A nanobody against a PTS EIIA type-4 domain

The surface covered by the binder was mostly helical, with hydrophobic side chains lying beside a glutamate, a lysine and a short loop. It belonged to a PTS EIIA type-4 domain-containing protein from Lactobacillales, and the binder was a nanobody (VHH). All structures were modelled, and every effect on binding was a computed judgement of the modelled interface, not a measurement.

Target sequence: MNKYLIATHGELAKGIKSTIELFAGQEQPISYISAYTDGTKDLDEELNGFFDGLNDEDSAVIFTDLYGGSVNQKVSVMAAGRKNIFIITGFNLPVILETVLGQAKITQDFIESVIKKGKDNLKQVQLQSDIDENEQDFFE

Starting nanobody: QVQLVESGGGLVQPRGSLRLSCAASGFSGFPISTSWYRQAPGKEREMVSTILRLLGSTNYSDSVKGRFTISRDNAKNTVYLHMNSLKPEDTAVYYCNAVVPGEFPWGQGTQVTVSS

Here is the predicted structure of the unmutated complex.
């Protein structure tokens, strides 16, 4: 079974929860941790709760906000040695949505693909009034 | 209310091909996700393929990978399932399902029958 964790410094995970529920409803297997807030008193306890809930047959994708930040470091230590746990850091919203809505088997190839597409989706929007002929396709 | 209308089902010989269509209406944008499911008599509904709008990802169940292709025509707000190399075990009612804000509409289904 696929399991998902979104763990961030501050309220970012809580905000992402609101967006995901708009698109996917409330019955997705997604856990949210907003570290260093009044609502999260012990990051280690919340992370242990997620990892203790994983069965050997589960696959998990864990999203962290900042590479090398304390949340990413703790998640990486706890995940070490587990074969079916994947960590994506520095995410954007399309990467999260496509991962949790895609219903794909979670494999190394899947993770590499969604990251590549997510990087390509981060782009500057060109405005109509400043567009030359080579950029008219923006409004397709 | 978002409406999904499937079409393109029918009777086909083994190794034949069909194209199913899922046309969406009643929504001023387009679905974030559109999926095909199928249900054979006496079996549970199973996922066949999914296409996502934001990054264009496509996913397939192992039973259809390499034989079926999902695609999208944004101008027609329509998602297609191109089914090739059909087998008798592909016989089922095929349903489309979409994810839009606040709704998860289903089509009524279209029958695909592959003669044995």
């Amino acid at each position: 079974m696929n399991k998902y964790l979104i763990a961030t410094h501050g309220e970012l995970a809580k905000g992402i929860k609101s967006t995901i529920e708009l698109f996917a409803g409330q019955e997705q297997p997604i856990s949210y941790i907003s570290a260093y807030t009044d609502g999260t008193k012990d990051l280690d306890e919340e992370l242990n709760g997620f990892f203790d809930g994983l069965n050997d047959e589960d696959s998990a994708v864990i999203f962290t906000d900042l590479y090398g930040g304390s949340v990413n470091q703790k998640v990486s230590v706890m995940a070490a040695g587990r074969k079916n746990i994947f960590i994506i850091t520095g995410f954007n919203l399309p990467v999260i949505l496509e991962t949790v809505l895609g219903q794909a088997k979670i494999t190394q190839d899947f993770i590499e693909s969604v990251i590549k597409k997510g990087k390509d989706n981060l782009k500057q929007v060109q405005l109509q009034s400043d567009i030359d002929e080579n950029e008219q396709d923006f409004f397709e | 209310q978002v409406q999904l209308v499937e079409s393109g089902g029918g009777l086909v010989q083994p190794r034949g091909s069909l194209r199913l269509s899922c046309a969406a209406s009643g929504f001023s944008g387009f679905p974030i996700s559109t999926s095909w499911y199928r249900q054979a008599p006496g079996k549970e509904r199973e996922m066949v393929s999914t296409i996502l709008r934001l990054l264009g990802s496509t996913n397939y169940s192992d039973s259809v990978k390499g034989r079926f292709t999902i695609s999208r025509d944004n101008a027609k707000n329509t998602v297609y399932l191109h089914m090739n190399s059909l087998k008798p075990e592909d016989t089922a009612v095929y349903y489309c399902n979409a994810v839009v804000p606040g709704e998860f509409p289903w089509g009524q289904g279209t029958q695909v029958t592959v003669s044995s």

Residues were numbered sequentially along each chain, not by an antibody scheme. In the starting model, CDR2 lay against target Pro94, Glu98 and their neighbours, CDR1 and CDR3 met target Phe23, and the framework reached target Gln103. Each round edited the best nanobody so far, the incumbent, and was compared with it.

In round 1, Leu55Gly/Asn59Lys/Phe104Tyr was predicted to diminish binding. Leu55, in CDR2, had rested against target Pro94, Glu98, Lys117, Gly118 and Asn121. Asn59 had hydrogen-bonded to the backbone of target Gly102, and Phe104, in CDR3, had covered target Phe23 to Gly25. The variant could not be placed reliably. Glycine would leave the leucine's space empty, a plausible cause, though the three edits were not separated.

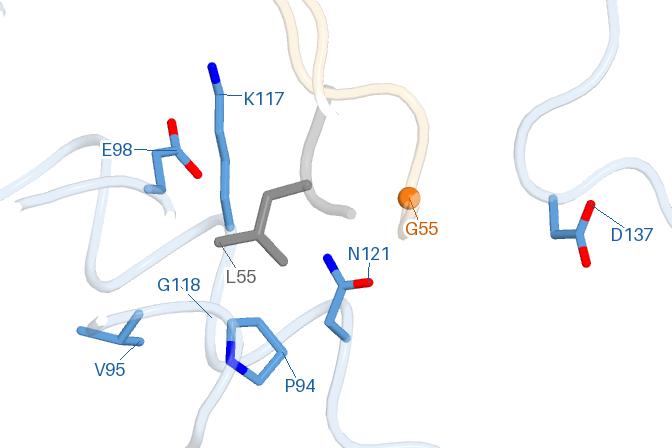
Leu55Gly near target Pro94, Glu98, Lys117 and Asn121, with the old side chain gray, the new one orange and target residues blue. In every panel, a dashed line is a polar contact in that particular model; only those that persist from model to model count as bonds in the text.

Round 2, Leu55Ile/Gly56Gln, scored below the starting design, with no dependable binding position. Isoleucine kept the hydrophobic character but branches closer to the backbone. Glutamine added bulk where Gly56 had only grazed target Glu98 and Lys117. Either could have disturbed the fit of CDR2.

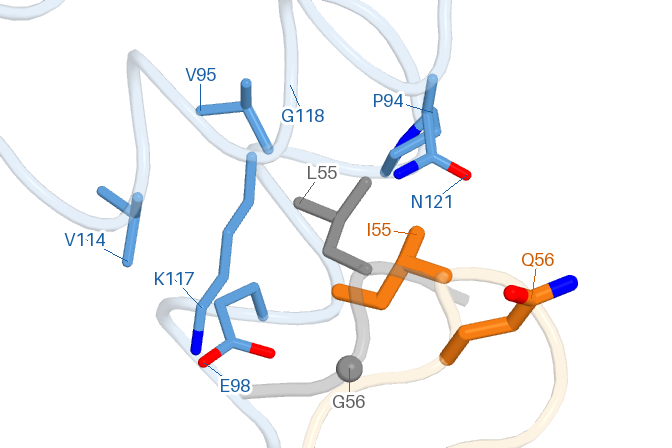
Leu55Ile/Gly56Gln beside target Pro94, Glu98, Val114 and Lys117.

For Thr50Tyr/Asn59Gln in round 3, the predicted effect was negative. Thr50, in CDR2, had lightly brushed target Leu101 to Gln103, and Asn59 had contacted target Gly102 and Ala104. No convincing complex emerged, perhaps because longer side chains crowded this edge of the site.

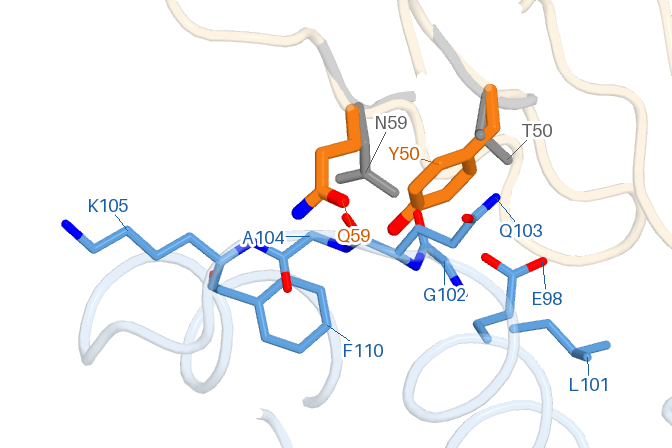
Thr50Tyr/Asn59Gln overlaid on the earlier pose, near target Leu101, Gly102, Gln103 and Ala104.

Round 4 combined Ile32Leu/Leu52Phe/Leu55Ile/Gly102Phe and was predicted to diminish binding. Ile32, in CDR1, had touched target Phe23, while Leu52 had lain against target Glu98, Leu101 and Gly102. The binder's Gly102, in CDR3, had shared a backbone hydrogen bond with target Leu22. All the replacements were hydrophobic, yet the placement became uncertain, suggesting that shape mattered too.

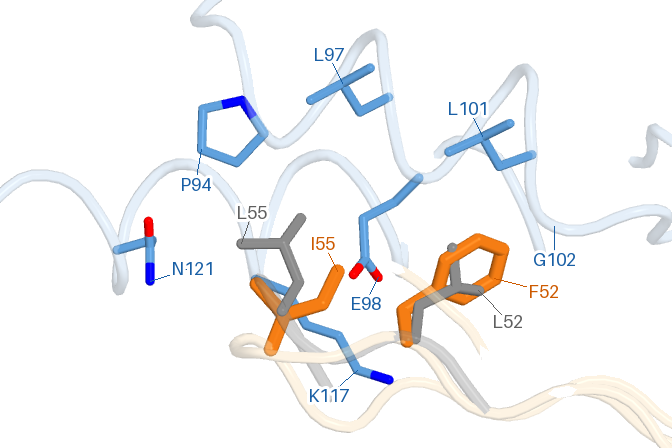
Leu55Ile and Leu52Phe overlaid on the earlier pose, near target Pro94, Glu98 and Leu101.

Ser33Asp/Ser35His/Leu55Tyr, in round 5, scored below the incumbent and gave no reliable complex. In CDR1, Ser33 had lacked a lasting contact, whereas Ser35 had hydrogen-bonded to target Gln103. Histidine may have broken that bond, or tyrosine may have fitted poorly in the space Leu55 had filled. The starting design remained the incumbent.

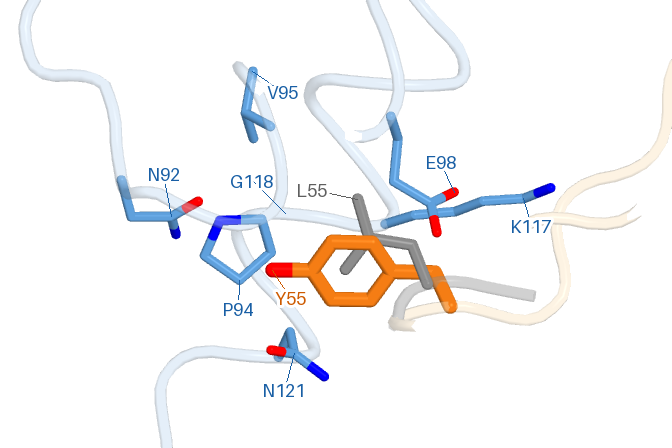
Leu55Tyr overlaid on the earlier pose, among target Pro94, Val95, Glu98 and Asn121.

In round 6, Arg53His/Gly102Arg was predicted to boost binding and became the incumbent. Arg53 had scarcely reached target Glu98, and histidine made no persistent contact. Arg102 kept the backbone bond to target Leu22 and added packing against it, which arginine's long aliphatic stem can provide. Binder Gly56 gained a backbone bond to target Glu98, and Ser57 packed against that residue. Against this, binder Tyr37 lost its bond to target Gln103, and Pro101 its contact with target Leu22. Neither edit could be credited alone.

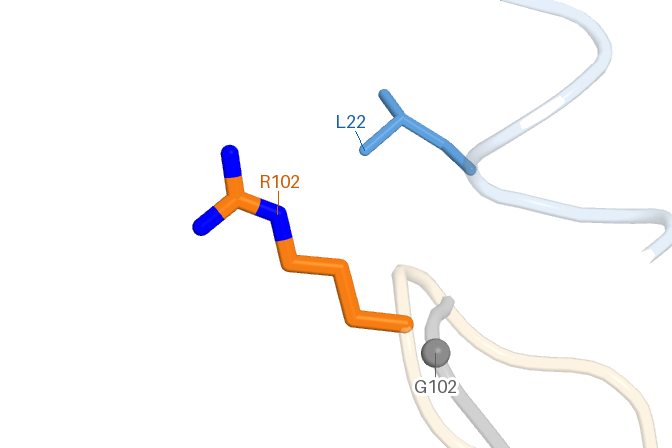
Gly102Arg next to target Leu22.

Round 7, Leu55Gln/Asn59Tyr, had a strongly negative predicted effect, and the binder had no well-defined position. Glutamine put a polar amide into Leu55's partly nonpolar niche, and tyrosine put a large ring where Asn59 had touched target Ala104. Both were plausible mismatches.

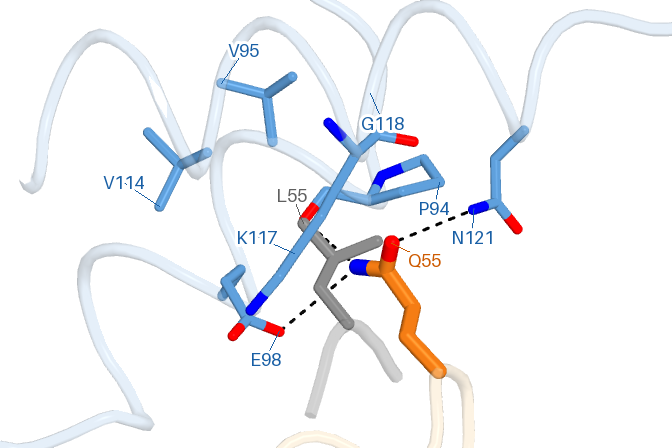
Leu55Gln among target Pro94, Val95, Glu98 and Lys117.

Ser33Ile/Leu52Gly/His53Leu, in round 8, scored far above the incumbent and replaced it. Ile33 packed against target Leu101, giving a previously idle position a hydrophobic partner. Gly52 gave up the leucine's packing and only skimmed target Glu98, while Leu53 gained a backbone bond to that glutamate.

Elsewhere, binder Ile32 reached target Leu97, Thr50 met target Gly102, and Tyr37 regained target Gln103, although the Gly56 and Ser57 contacts added in round 6 disappeared. Removing the side chain at position 52 may have let both loops settle closer, but the edits were tested only together.

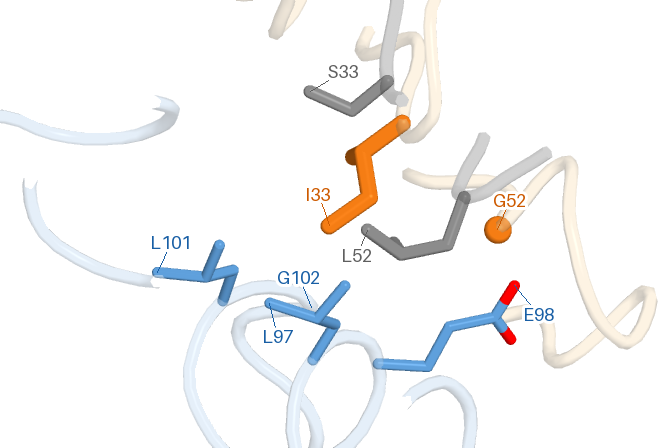
Leu52Gly and Ser33Ile near target Leu97, Glu98, Leu101 and Gly102.

In round 9, Gly52Arg/Phe104Leu was predicted to diminish binding sharply. Arg52 hydrogen-bonded to the backbone of target Glu98 and Leu101 and packed against target Glu98 and Ala104. Phe104 had no stable contact by then, and leucine merely brushed target Ala24 to Gln26. Binder Gly56 regained its bond to target Glu98, but the contacts that Ile32, Tyr37 and Thr50 had gained in round 8 were lost. The arginine probably made its own contacts at its neighbours' expense.

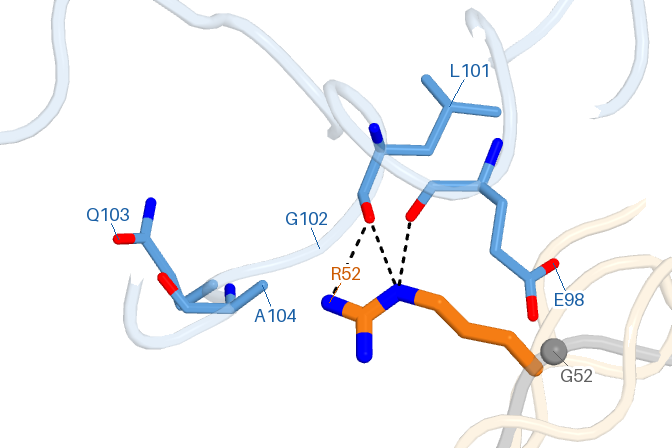
Gly52Arg beside target Glu98, Leu101 and Ala104.

Round 10, Ile33Lys/Phe104Tyr, scored below the incumbent. Lys33 exchanged packing on target Leu101 for a hydrogen bond to its backbone. Tyr104 bonded to the backbone of target Phe23 to Gly25 and packed against Phe23 and Ala24. Binder Ile32 lost target Leu97, Tyr37 lost target Gln103, and Gly56 shifted its bond from target Lys117 to Glu98, which Ser57 also packed against again. The new polar contacts apparently did not repay these losses.

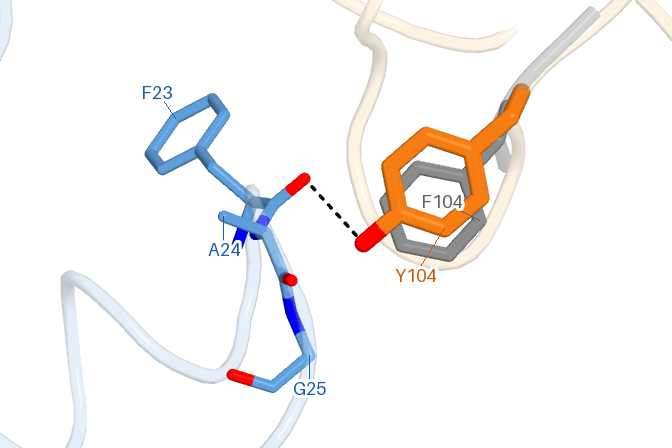
Phe104Tyr beside target Phe23, Ala24 and Gly25.

The predicted effect of Leu54Arg/Leu55Asn in round 11 was large and negative. Leu54 had packed against target Pro94, Leu97 and Glu98, and Leu55's contacts now included target Val95. Both leucines had also made backbone bonds to target Glu98. With charged and polar replacements, no credible complex formed, consistent with this patch needing nonpolar cover.

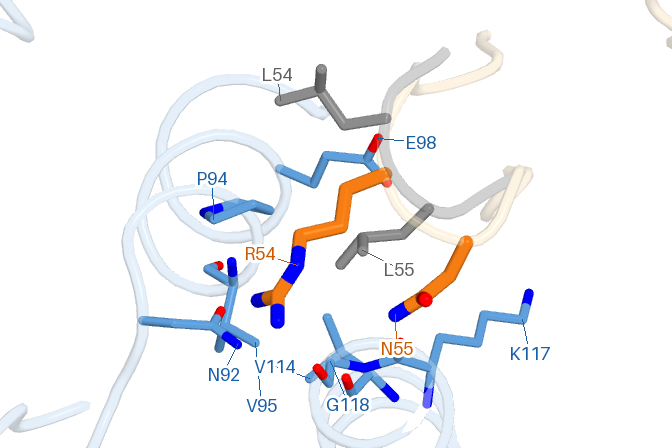
Leu55Asn/Leu54Arg overlaid on the earlier pose, near target Pro94, Val95 and Glu98.

Round 12 introduced Leu54Gly/Ser57Pro/Val99Asp/Phe104Thr, which scored far below the incumbent and could not be positioned with confidence. Glycine removed Leu54's side chain. Proline lacks both the hydroxyl and the amide hydrogen available to Ser57, which had bonded to target Glu98 through side chain and backbone. Aspartate put a charge where Val99, in CDR3, had touched target Phe23. Any of these could have contributed, while position 104 had no steady contact to lose.

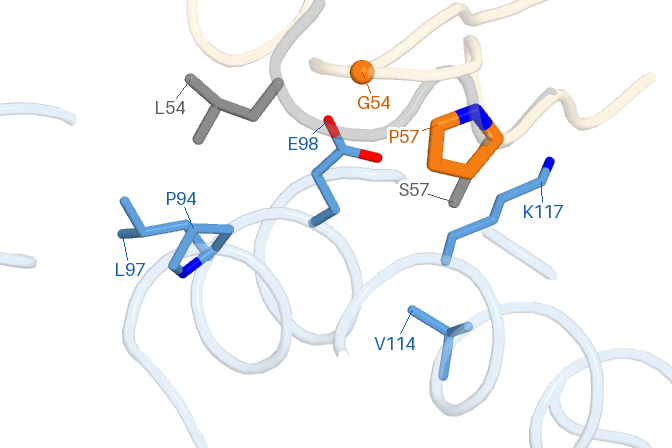
Leu54Gly and Ser57Pro overlaid on the earlier pose, near target Pro94, Leu97 and Glu98.

Thr50Asn/Gly52His/Leu54Ile/Leu55Phe, in round 13, was predicted to diminish binding greatly, and its placement was unresolved. Asparagine replaced the threonine resting on target Gly102, and histidine restored bulk beside target Glu98. Positions 54 and 55 stayed hydrophobic but changed shape over target Pro94. Together, the edits probably spoiled the close fit of CDR2.

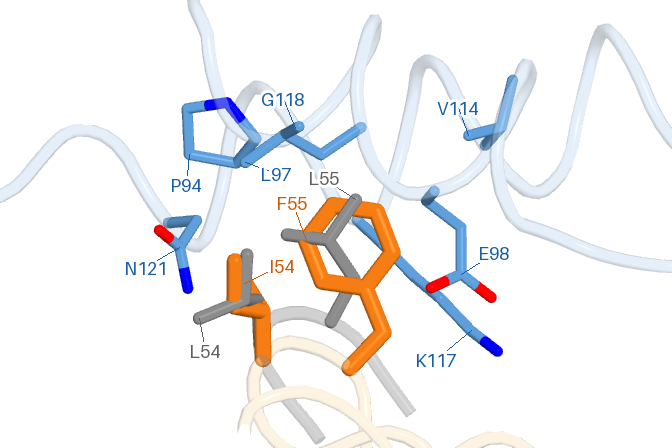
Leu55Phe and Leu54Ile near target Pro94, Leu97, Glu98 and Lys117.

In round 14, Ser57Thr/Phe104Asn had a positive predicted effect and was carried forward. Thr57 preserved serine's side-chain and backbone bonds to target Glu98 and added packing on target Val114, presumably through its extra methyl group. Asn104 bonded to the backbone of target Phe23, where phenylalanine had lacked a lasting contact. Either or both could have accounted for the gain.

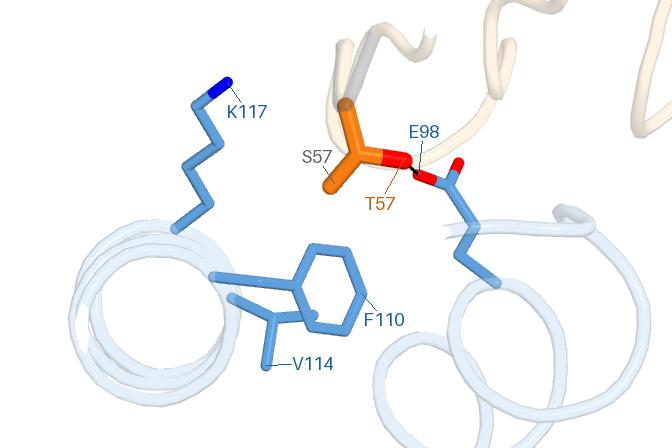
Ser57Thr near target Glu98, Phe110, Val114 and Lys117.

Round 15, Ile32Val/Thr34Met/Val99Ile/Val100Leu, scored above the incumbent and took its place. Val32 kept target Phe23 but lost target Leu97, and Ile99 still packed against target Phe23. Met34, like threonine, made no sustained contact, and Leu100, like valine, only grazed target Leu22 and Phe23. Binder Ile33 gained packing on target Glu98, and framework Met47 on target Gln103. These small shifts did not clearly explain the improvement.

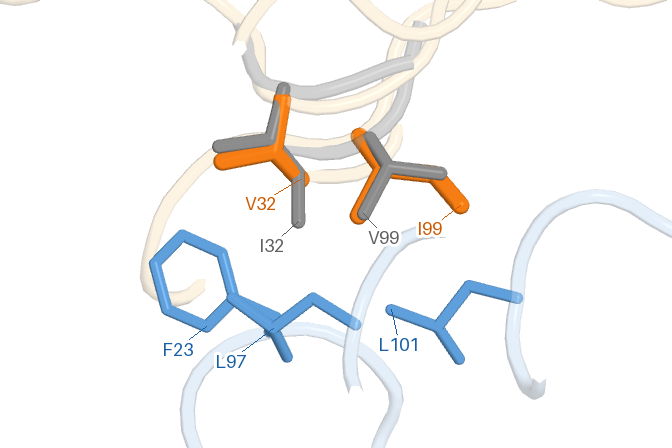
Ile32Val and Val99Ile near target Phe23, Leu97 and Leu101.

Val32Tyr/Ile33Val/Pro101Val, in round 16, was predicted to diminish binding. Tyr32 still met target Phe23, but the shorter Val33 kept target Leu101 while losing Glu98. Pro101 had covered target Leu22 and Phe23, whereas valine reached only Phe23. Binder Leu54 lost target Leu97 and its bond to target Asn121, and Arg102 stopped packing on target Leu22. A new salt bridge from binder Asp62 to target Lys105 seemingly failed to offset the looser packing.

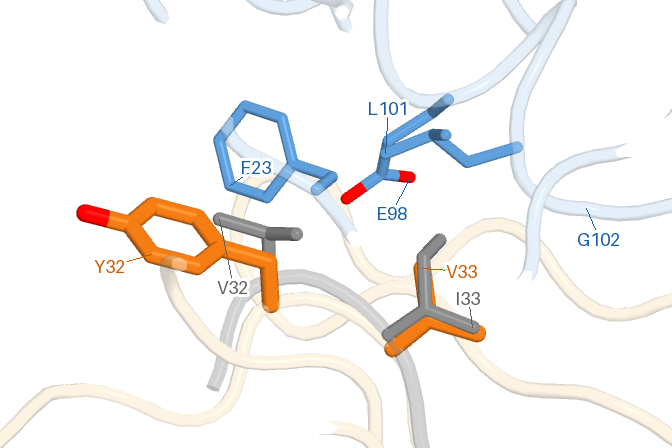
Ile33Val and Val32Tyr near target Phe23, Glu98 and Leu101.

In round 17, Gly52Pro/Leu53Asn/Leu54Glu scored far below the incumbent, without a trustworthy binding position. Leu53 and Leu54 had both made backbone bonds to target Glu98, which a rigid proline at position 52 could have distorted. The new glutamate also brought a negative charge toward target Pro94 and Leu97, close to the like-charged Glu98.

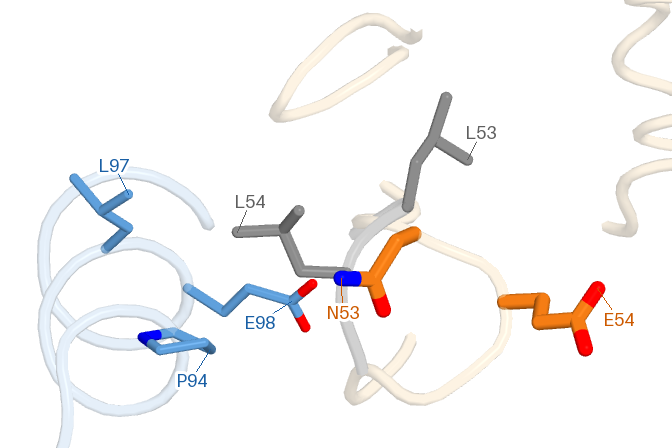
Leu54Glu and Leu53Asn overlaid on the earlier pose, near target Pro94, Leu97 and Glu98.

The best design overall came from round 15 and carried the edits from rounds 6, 8, 14 and 15. It scored far above the start, and its interface was modelled with confidence.

Final nanobody: QVQLVESGGGLVQPRGSLRLSCAASGFSGFPVIMSWYRQAPGKEREMVSTIGLLLGTTNYSDSVKGRFTISRDNAKNTVYLHMNSLKPEDTAVYYCNAILPRENPWGQGTQVTVSS

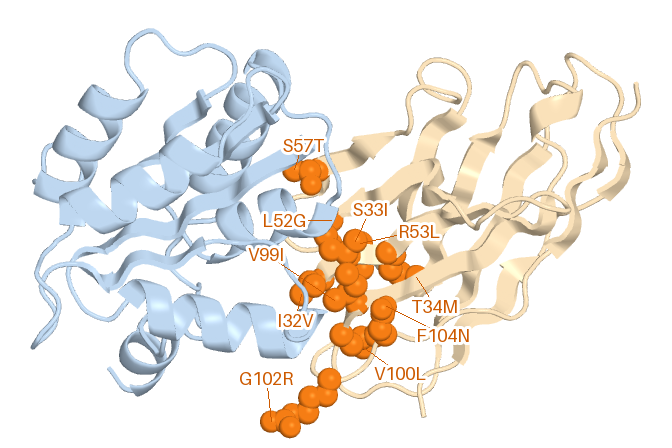
The whole final complex, with the target pale blue, the binder pale orange and side chains that differ from the start shown as orange spheres.

The predictions favored a CDR2 wrapped around target Glu98, bonding to it through the backbone at binder positions 53, 54, 55 and 57. They favored leucines at 54 and 55 over target Pro94, Val95 and Leu97, glycine at 52 and 56, and threonine at 57 to combine hydrogen bonding with packing on target Val114. Around this core, the preferred design set Ile33 against target Leu101, and Val32, Ile99 and Pro101 against target Phe23, with Arg102 bonding to and packing on target Leu22. Binder Tyr37, Met47, Thr50 and Asn59 held the target stretch from Gly102 to Ala104.

The predictions disfavored replacing Leu54 or Leu55, even with other hydrophobic residues, as well as restoring bulk at 52, placing a charge at 33 or 99, and enlarging 50 or 59. Because edits always came in groups, these preferences were inferences from recurring patterns and modelled contacts. Overall, the models favored close nonpolar packing and intact backbone bonds over new polar contacts that cost existing ones.